# Substitutions in a minibinder directed at Perkinsus alpha-galactosidase

The target was an alpha-galactosidase from Perkinsus, possibly a single domain of the enzyme. The site comprised a helical stretch and neighboring strands and loops, with aromatic and aliphatic side chains lying among positively charged ones.

Target sequence: MSDGSIPRYQAQMALWSIFASPLFMSNDLYNMPPGTKEILQNKEVIAVNQDPLGKMGYPVYTDKKGLKRVWIKELSPQSGITRWATVYQNFDKKIDTLKLQTDKIPGWTSQTKFKVRDLFLHKDVGDMHEASFESQVERLSVKMFILTEIKSGNLSSTSFLS

Starting binder, 66 residues: GKSIKELLEEAAKAKDVEGVEKALQALAKESNEEFMEAIEKITKDEELFIIAFQAVENYYLRKLAN

Co-folded model of the target and the binder:
């Protein structure tokens, strides 16, 4: 697979999933270049696109040029636990650090504790974040995460995400 | 004249960034389905994909504002 195509297909998957776009799901995945099917078949990103709430995502940060954005999208709760997808978009020419402050998420405050999963790396990124989450994002690329609330009385429970 | 889709194809073949942007904006006003189909073709082009993504972002941001 050409490394030059990976950020483009990741950006497409992330943004279409945030927008809940129906045309993304109507693409013929079997006609895509062979090296890109694994990116386009990412089940965790597809699940964000197909989330039953069907709510469209929206930006909570945009830089002056409109090239850097942080998007959030409400997802269906899992066993009563609130979840949000987020996309960190860096379409500028240099690597940058982007941040989401949790008080930008409806119903969350700077005291809300949460865990983060990277959907492109298929990895959990620590368990006990609060107030914000920062990530470096390469030039002309995106990162995509699910944020899952942690209730204070429930720290040792549950593999809801497994 | 030429249709919006024909103007878009000509601009894309010529790598005319301004022409692609204007045609995509016009197409978004005319047909959501044709806009998204055009976007998927344009995003495969390494030189035009940022403009295509910005068009998609602007399209959805306008929907959120209403």
């Amino acid at each position: 697979m050409s490394d030059g195509s990976i950020p483009r297909y990741q950006a497409q998957m992330a943004l279409w999933s945030i927008f809940a776009s129906p045309l993304f799901m109507s693409n013929d995945l079997y006609n895509m270049p062979p090296g890109t099917k694994e990116i386009l078949q990412n089940k965790e990103v597809i699940a964000v696109n197909q989330d039953p709430l069907g709510k469209m995502g929206y930006p909570v940060y945009t830089d002056k040029k409109g090239l850097k954005r942080v998007w959030i999208k409400e997802l269906s709760p899992q066993s009563g636990i609130t979840r949000w997808a987020t996309v960190y978009q860096n379409f500028d020419k240099k690597i940058d650090t982007l941040k989401l402050q949790t008080d930008k998420i409806p119903g969350w405050t700077s005291q809300t504790k949460f865990k983060v999963r990277d959907l492109f790396l298929h990895k959990d990124v620590g368990d006990m974040h609060e107030a914000s989450f920062e990530s470096q994002v390469e030039r002309l690329s995106v990162k995509m995460f699910i944020l899952t609330e942690i209730k204070s009385g429930n720290l040792s429970s549950t593999s809801f995400l497994s | 004249g030429k249709s919006i889709k024909e103007l878009l194809e000509e601009a894309a073949k010529a790598k005319d960034v301004e022409g692609v942007e204007k045609a995509l904006q016009a197409l978004a006003k005319e047909s959501n389905e044709e806009f998204m189909e055009a976007i998927e073709k344009i995003t495969k082009d390494e030189e035009l994909f940022i403009i295509a993504f910005q068009a998609v972002e602007n399209y959805y941001l306008r929907k959120l504002a209403n």

The binder met this site with its third and fourth helices and the loop between them. All structures and binding effects described here were computed, not measured. Each trial altered binder residues in the parent sequence, the best design up to that point, and was compared with it.

## Trial 1

Isoleucine in place of Glu40, alanine in place of Phe49 and phenylalanine in place of Leu64 ranked worse. In the parent, Phe49 lay against target Arg8 and Leu64 against target Met56 and Tyr58, while Glu40 had no stable contact. The variant could not be placed reliably, so lost packing at 49 and crowding at 64 remained conjectures.

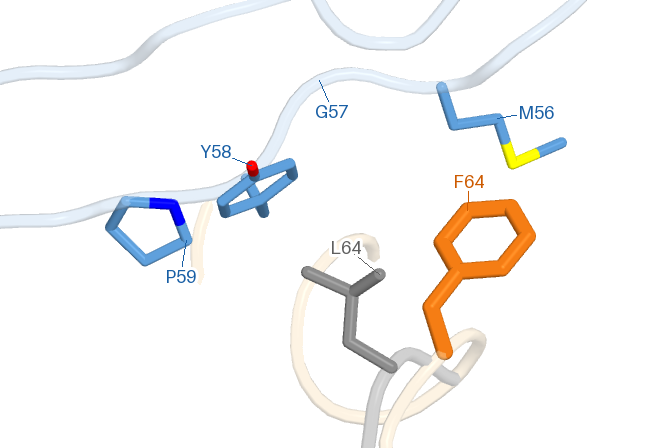
Phenylalanine in place of Leu64 near target Met56 and Tyr58, with the old side chain gray, the new one orange and target residues blue. Here and below, any dashes link polar atoms that lie close in one sampled model; a bond that most other predictions lack is treated as absent in the text.

## Trial 2

Glycine in place of Glu40 and leucine in place of Ile50 were together predicted to be neutral. Leucine kept isoleucine's contacts with target Phe91 and Leu140, as suited a similarly hydrophobic residue, and glycine only grazed target Tyr9. Binder Phe35 and Phe49 picked up target Trp16 and Ala11, respectively, while binder Glu57 lost target Trp71. The parent was retained.

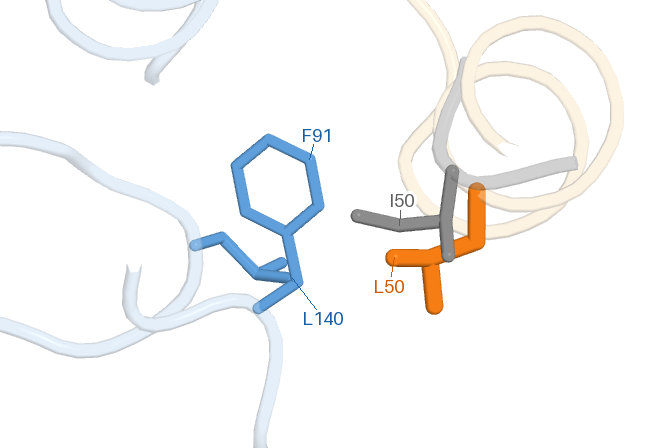
Leucine in place of Ile50, with target Phe91 and Leu140.

## Trial 3

Predicted binding was far weaker with glutamine in place of Glu40 and leucine in place of Glu46, and no dependable pose emerged. The old contacts explained little, since only Glu46 had even brushed the target, at Arg8. Losing negative charge near that arginine may have mattered.

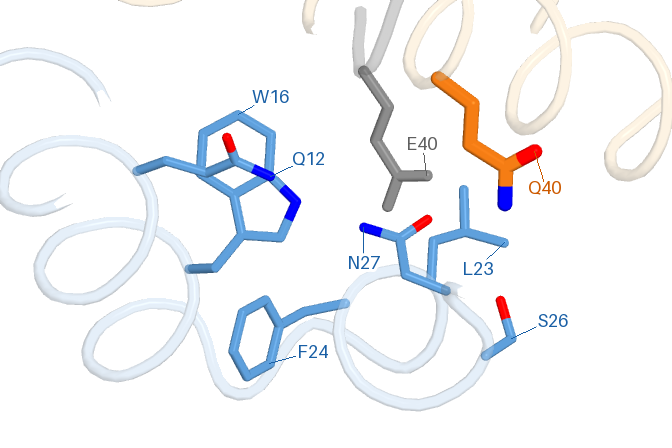
Glutamine in place of Glu40, laid onto the parent's pose, with target Gln12, Trp16 and Phe24.

## Trial 4

A variant with threonine in place of Glu46, leucine in place of Phe49 and threonine in place of Ile50 ranked far worse. Its placement was uncertain. It removed both the acid and the aromatic ring near target Arg8 and offered a smaller, polar side chain to target Phe91 and Leu140; any of these could have contributed.

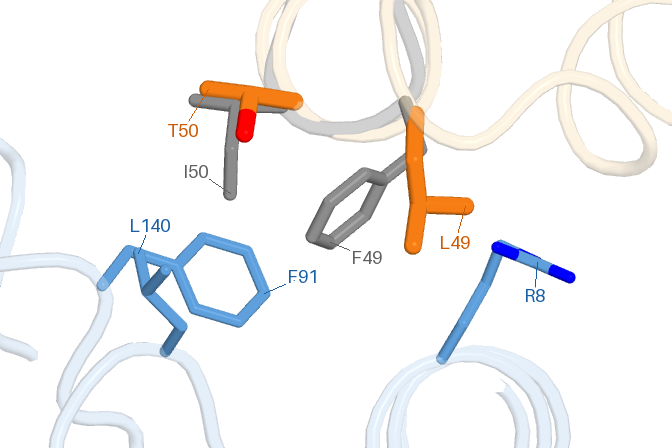
Leucine in place of Phe49 and threonine in place of Ile50, laid onto the parent's pose, with target Arg8, Phe91 and Leu140.

## Trial 5

Alanine in place of Ile39, lysine in place of Phe53 and leucine in place of Asn58 were jointly expected to hurt. Ile39 had rested on target Trp16, Phe53 on target Ala11, Gln12, Leu15, Trp16 and Phe91, and Asn58 had skimmed target Arg69. Without a credible new pose, no single substitution could be blamed.

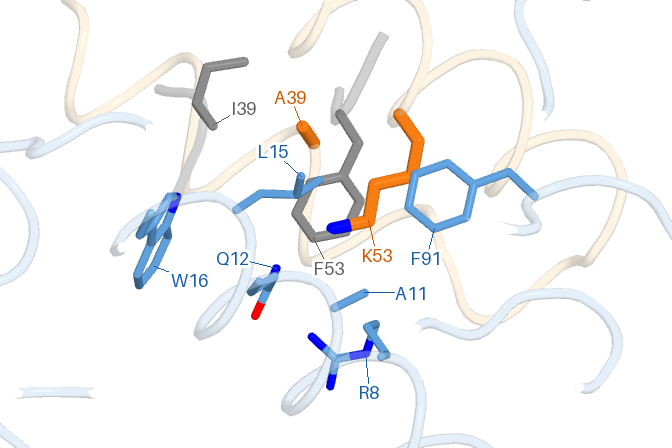
Lysine in place of Phe53 and alanine in place of Ile39, with target Gln12, Leu15, Trp16 and Phe91.

## Trial 6

With lysine in place of Ile50 and glutamine in place of Glu57, predicted binding was weaker and the pose unresolved. Glu57 had formed a salt bridge with target Arg69, hydrogen-bonded to target Gln89 and packed against target Trp71. Glutamine could not supply the charge, and lysine may have been a poor match for the hydrophobic patch Ile50 had covered.

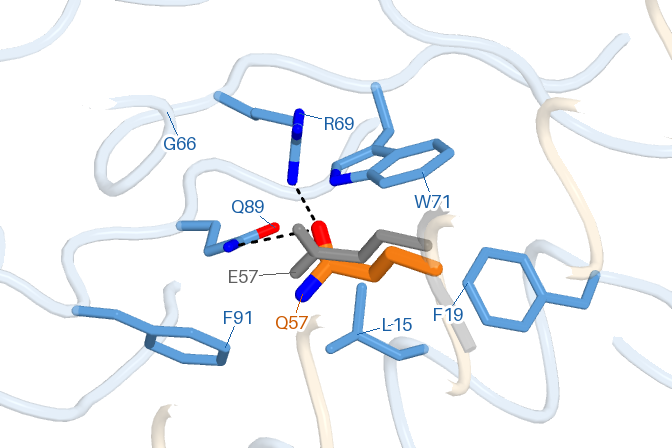
Glutamine in place of Glu57, with target Arg69, Trp71 and Gln89.

## Trial 7

Asparagine in place of Glu57 and methionine in place of Leu61 ranked worse, again without a settled pose. Asparagine was shorter than glutamate and uncharged, while flexible methionine may have fitted target Pro59 and Trp71 less snugly than leucine had.

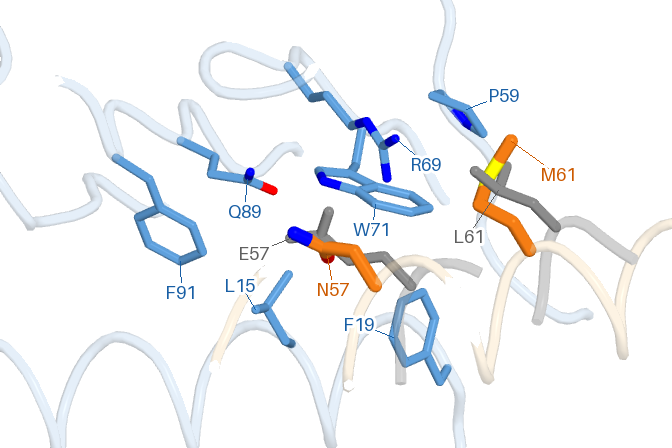
Asparagine in place of Glu57 and methionine in place of Leu61, with target Pro59, Arg69 and Trp71.

## Trial 8

Isoleucine in place of Glu57 and phenylalanine in place of Tyr60 left the ranking about level. Isoleucine gave up the polar bonds to target Arg69 and Gln89 but still leaned on target Trp71. Phenylalanine kept target Phe19 and Ser21 while losing Met56. The salt bridge thus appeared dispensable in this combination, perhaps because hydrophobic packing compensated. The parent was kept.

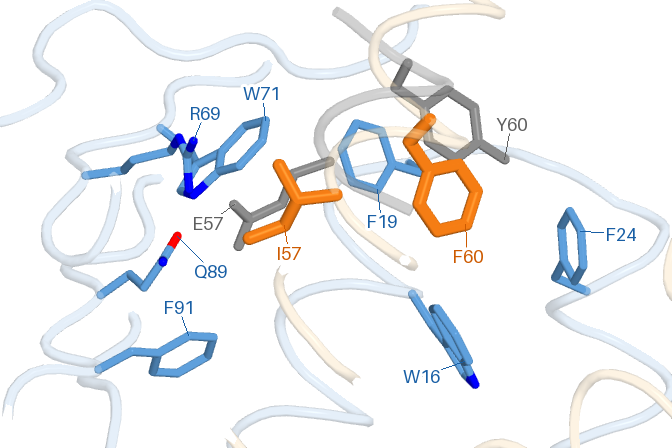
Isoleucine in place of Glu57 and phenylalanine in place of Tyr60, with target Phe19, Arg69 and Trp71.

## Trial 9

Arginine in place of Glu33, leucine in place of Lys44 and methionine in place of Glu57 were predicted to be deleterious as a set. Glu33 had lacked a stable contact, and Lys44 had only grazed target Arg8 and Tyr9. The variant had no reliable pose, and given trial 8, the missing salt bridge at 57 was not a sufficient explanation.

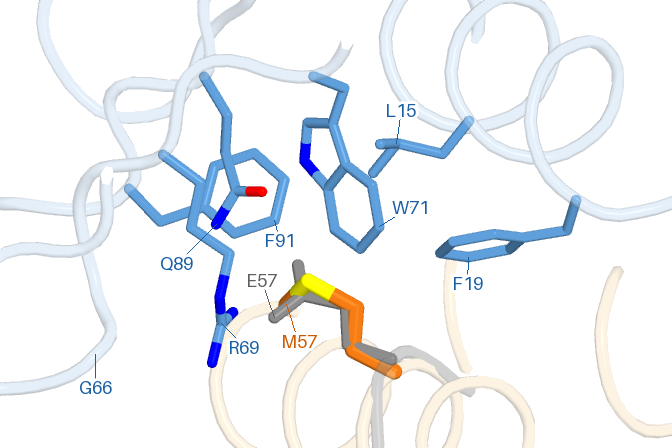
Methionine in place of Glu57, with target Arg69, Trp71 and Gln89.

## Trial 10

The combination of arginine in place of Glu37, valine in place of Ile50 and aspartate in place of Tyr60 ranked worse. Its binding mode was undetermined. Glu37 had made no lasting contact, but valine offered less bulk to target Phe91 and Leu140, and aspartate replaced the ring against target Phe19 and Met56 with a charge, plausibly a poor exchange.

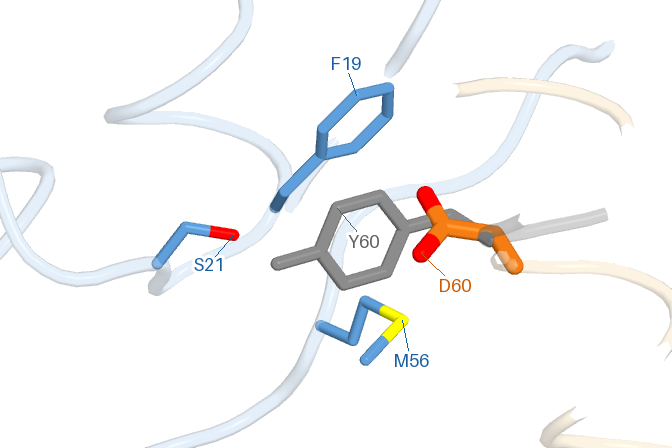
Aspartate in place of Tyr60, with target Phe19, Ser21 and Met56.

## Trial 11

Predicted binding was much weaker with methionine in place of Phe49, leucine in place of Phe53 and aspartate in place of Tyr60. No trustworthy pose was obtained. Each substitution removed an aromatic ring from the interface, and the recurrence of Asp60 suggested, without proving, that the surface around target Phe19 disfavored a small acid.

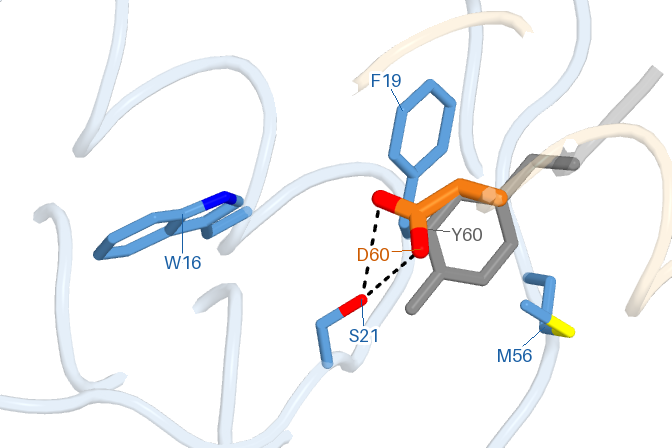
Aspartate in place of Tyr60, with target Trp16, Phe19, Ser21 and Met56.

## Trial 12

Tyrosine in place of Met36, glycine in place of Glu40 and glutamate in place of Thr43 were together expected to hurt. Tyrosine traded methionine's contact with target Leu23 for packing on Trp16 and Phe24 and a hydrogen bond to Ser21. Glu43 kept the backbone hydrogen bond to target Arg8 and reached Gln12, while Gly40 made no stable contact. These added contacts did not explain the decline.

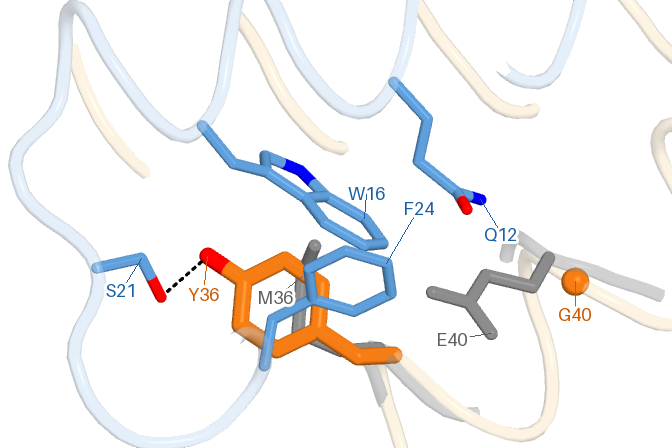
Tyrosine in place of Met36 and glycine in place of Glu40, with the parent laid onto the new pose and target Trp16, Ser21 and Phe24 drawn.

## Trial 13

Alanine in place of Ile39, glycine in place of Glu40 and lysine in place of Phe53 ranked far better and became the parent sequence. Lys53 lost target Ala11 and Leu15 but still packed against Gln12, Trp16 and Phe91, adding a hydrogen bond to Gln12. Its long aliphatic stem and polar tip seemed suited to this mixed surface. Ala39 withdrew from target Trp16, and Gly40 lightly touched Gln12 and Trp16.

Ala39 and Lys53 had ranked worse alongside Leu58 in trial 5, and Gly40 had brought no gain in trials 2 and 12. The benefit therefore seemed to depend on the combination, perhaps because smaller residues let the third helix settle differently.

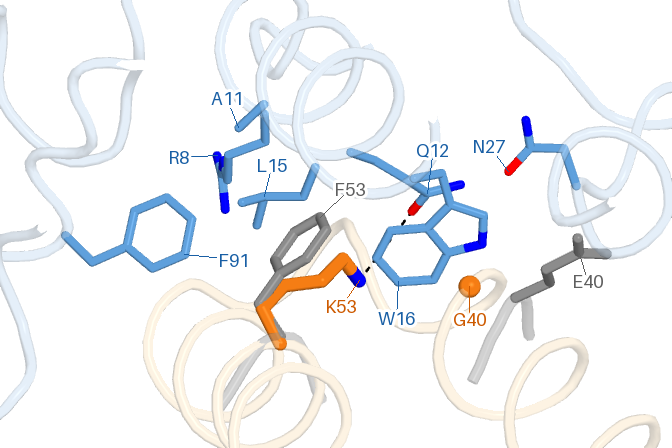
Lysine in place of Phe53 and glycine in place of Glu40, with target Gln12, Trp16 and Phe91.

## Trial 14

Predicted binding was stronger with aspartate in place of Glu47 and aspartate in place of Asn58, and both were carried forward. Glu47 had lacked a stable partner, whereas the shorter Asp47 formed a salt bridge with target Lys93. Asp58, like asparagine, only skimmed target Arg69. The new bridge was the likelier cause, although added negative charge near the arginine may also have helped.

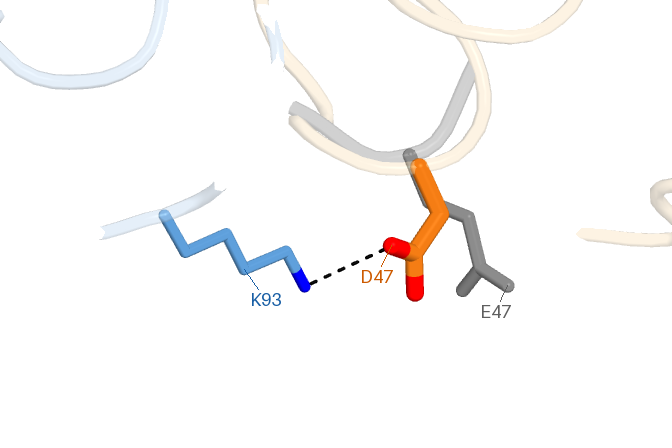
Aspartate in place of Glu47, with target Lys93.

## Trial 15

Glycine in place of Phe49, aspartate in place of Glu57 and asparagine in place of Lys63 ranked worse. The binder adopted a different pose, in which Gly49 lacked phenylalanine's contacts with target Arg8 and Phe91. Asp57 left target Phe19, Arg69, Trp71 and Gln89 for a salt bridge with Arg8 and a hydrogen bond to Gln12. Position 63 shifted from grazing target Met56 to grazing the patch around Phe91. Losing the ring at 49 and reach at 57 may have unseated the helix.

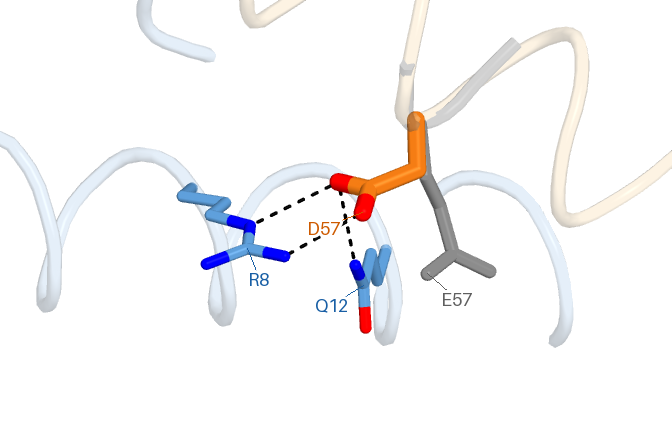
Aspartate in place of Glu57, with the parent laid onto the new pose and target Arg8 and Gln12 drawn.

## Trial 16

Lysine in place of Glu33, alanine in place of Glu46 and methionine in place of Leu61 were predicted to be strongly deleterious, leaving no convincing pose. In this parent, Glu33 lay against target Phe24 and Leu61 against target Pro59 and Trp71. Glu46 formed salt bridges with target Arg8 and Arg139 and packed on Leu140. Alanine could not pair with the arginines, a plausible cause, though not an isolated one.

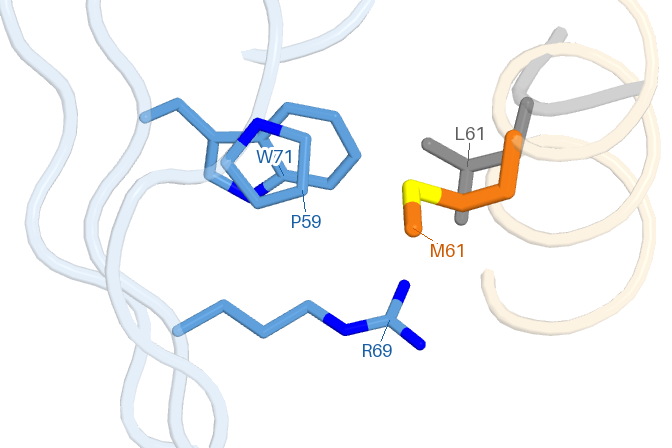
Methionine in place of Leu61, with target Pro59, Arg69 and Trp71.

## Trial 17

Leucine in place of Ile50, valine in place of Ile51 and alanine in place of Val56 ranked better and were adopted. Leu50 reached target Phe91 and Leu140, where this parent's isoleucine met only Leu140. Position 51 still had no stable contact, and Ala56 kept target Trp16 but lost Phe19.

Elsewhere, binder Met36 gained target Phe19, Thr43 packed on target Arg8 and Phe49 reached target Ala11, while Glu33 lost target Phe24. Since Leu50 had been part of a neutral pair in trial 2, the gain may have reflected this wider repacking.

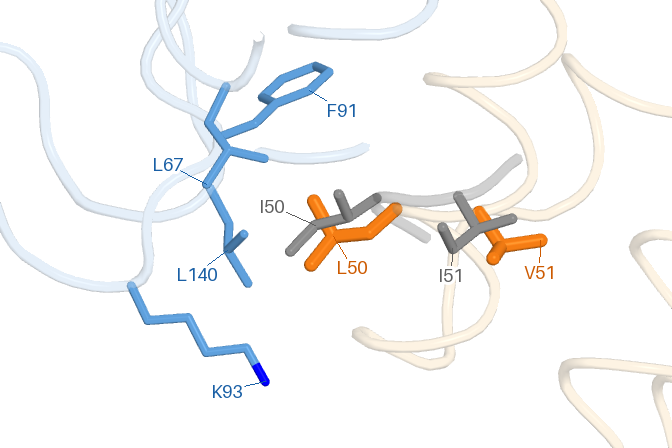
Leucine in place of Ile50 and valine in place of Ile51, with target Phe91, Lys93 and Leu140.

## The resulting design

The best design combined the substitutions of trials 13, 14 and 17. It ranked far better than the start, and its interface was predicted with confidence.

Final binder: GKSIKELLEEAAKAKDVEGVEKALQALAKESNEEFMEAAGKITKDEDLFLVAKQAAEDYYLRKLAN

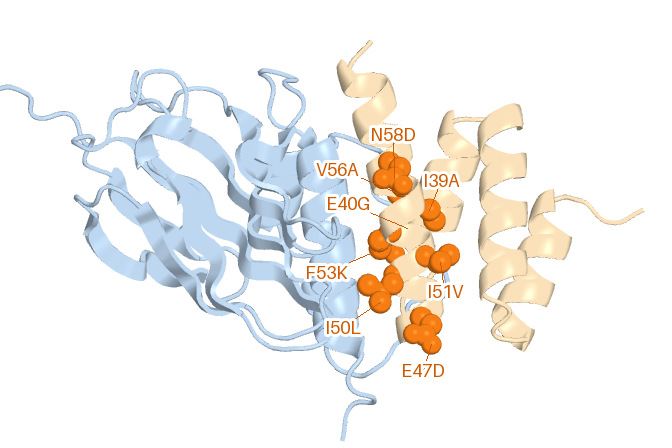
The final complex, with the target pale blue, the binder pale orange and side chains that differ from the start as orange spheres.

## What the predictions favored

The binder's fourth helix carried most of the interface, and the predictions favored acids facing the target's basic residues: Glu46 at Arg8 and Arg139, Asp47 at Lys93, and Glu57 at Arg69. Every variant lacking Glu46 ranked far worse, whereas position 57 tolerated isoleucine alongside Phe60.

Hydrophobic side chains lay between these charges. The favored choices were phenylalanine at 49 against target Arg8, Ala11 and Phe91, leucine at 50 against target Phe91 and Leu140, and an aromatic ring at 60 against target Phe19. Leucines at 61 and 64 covered target Pro59 and Trp71, and Met56 and Tyr58, respectively. Lysine at 53 suited target Gln12, Trp16 and Phe91 when accompanied by small residues at 39 and 40. Binder Met36 rested on target Trp16 and Phe19, and the loop backbone at 43 and 44 hydrogen-bonded to target Arg8.

The predictions argued against removing the acid at 46 or the ring at 49, placing small or polar residues at 50, shortening 57 to asparagine or aspartate, and introducing aspartate at 60 or methionine at 61. Because every trial combined substitutions, these preferences remained inferences.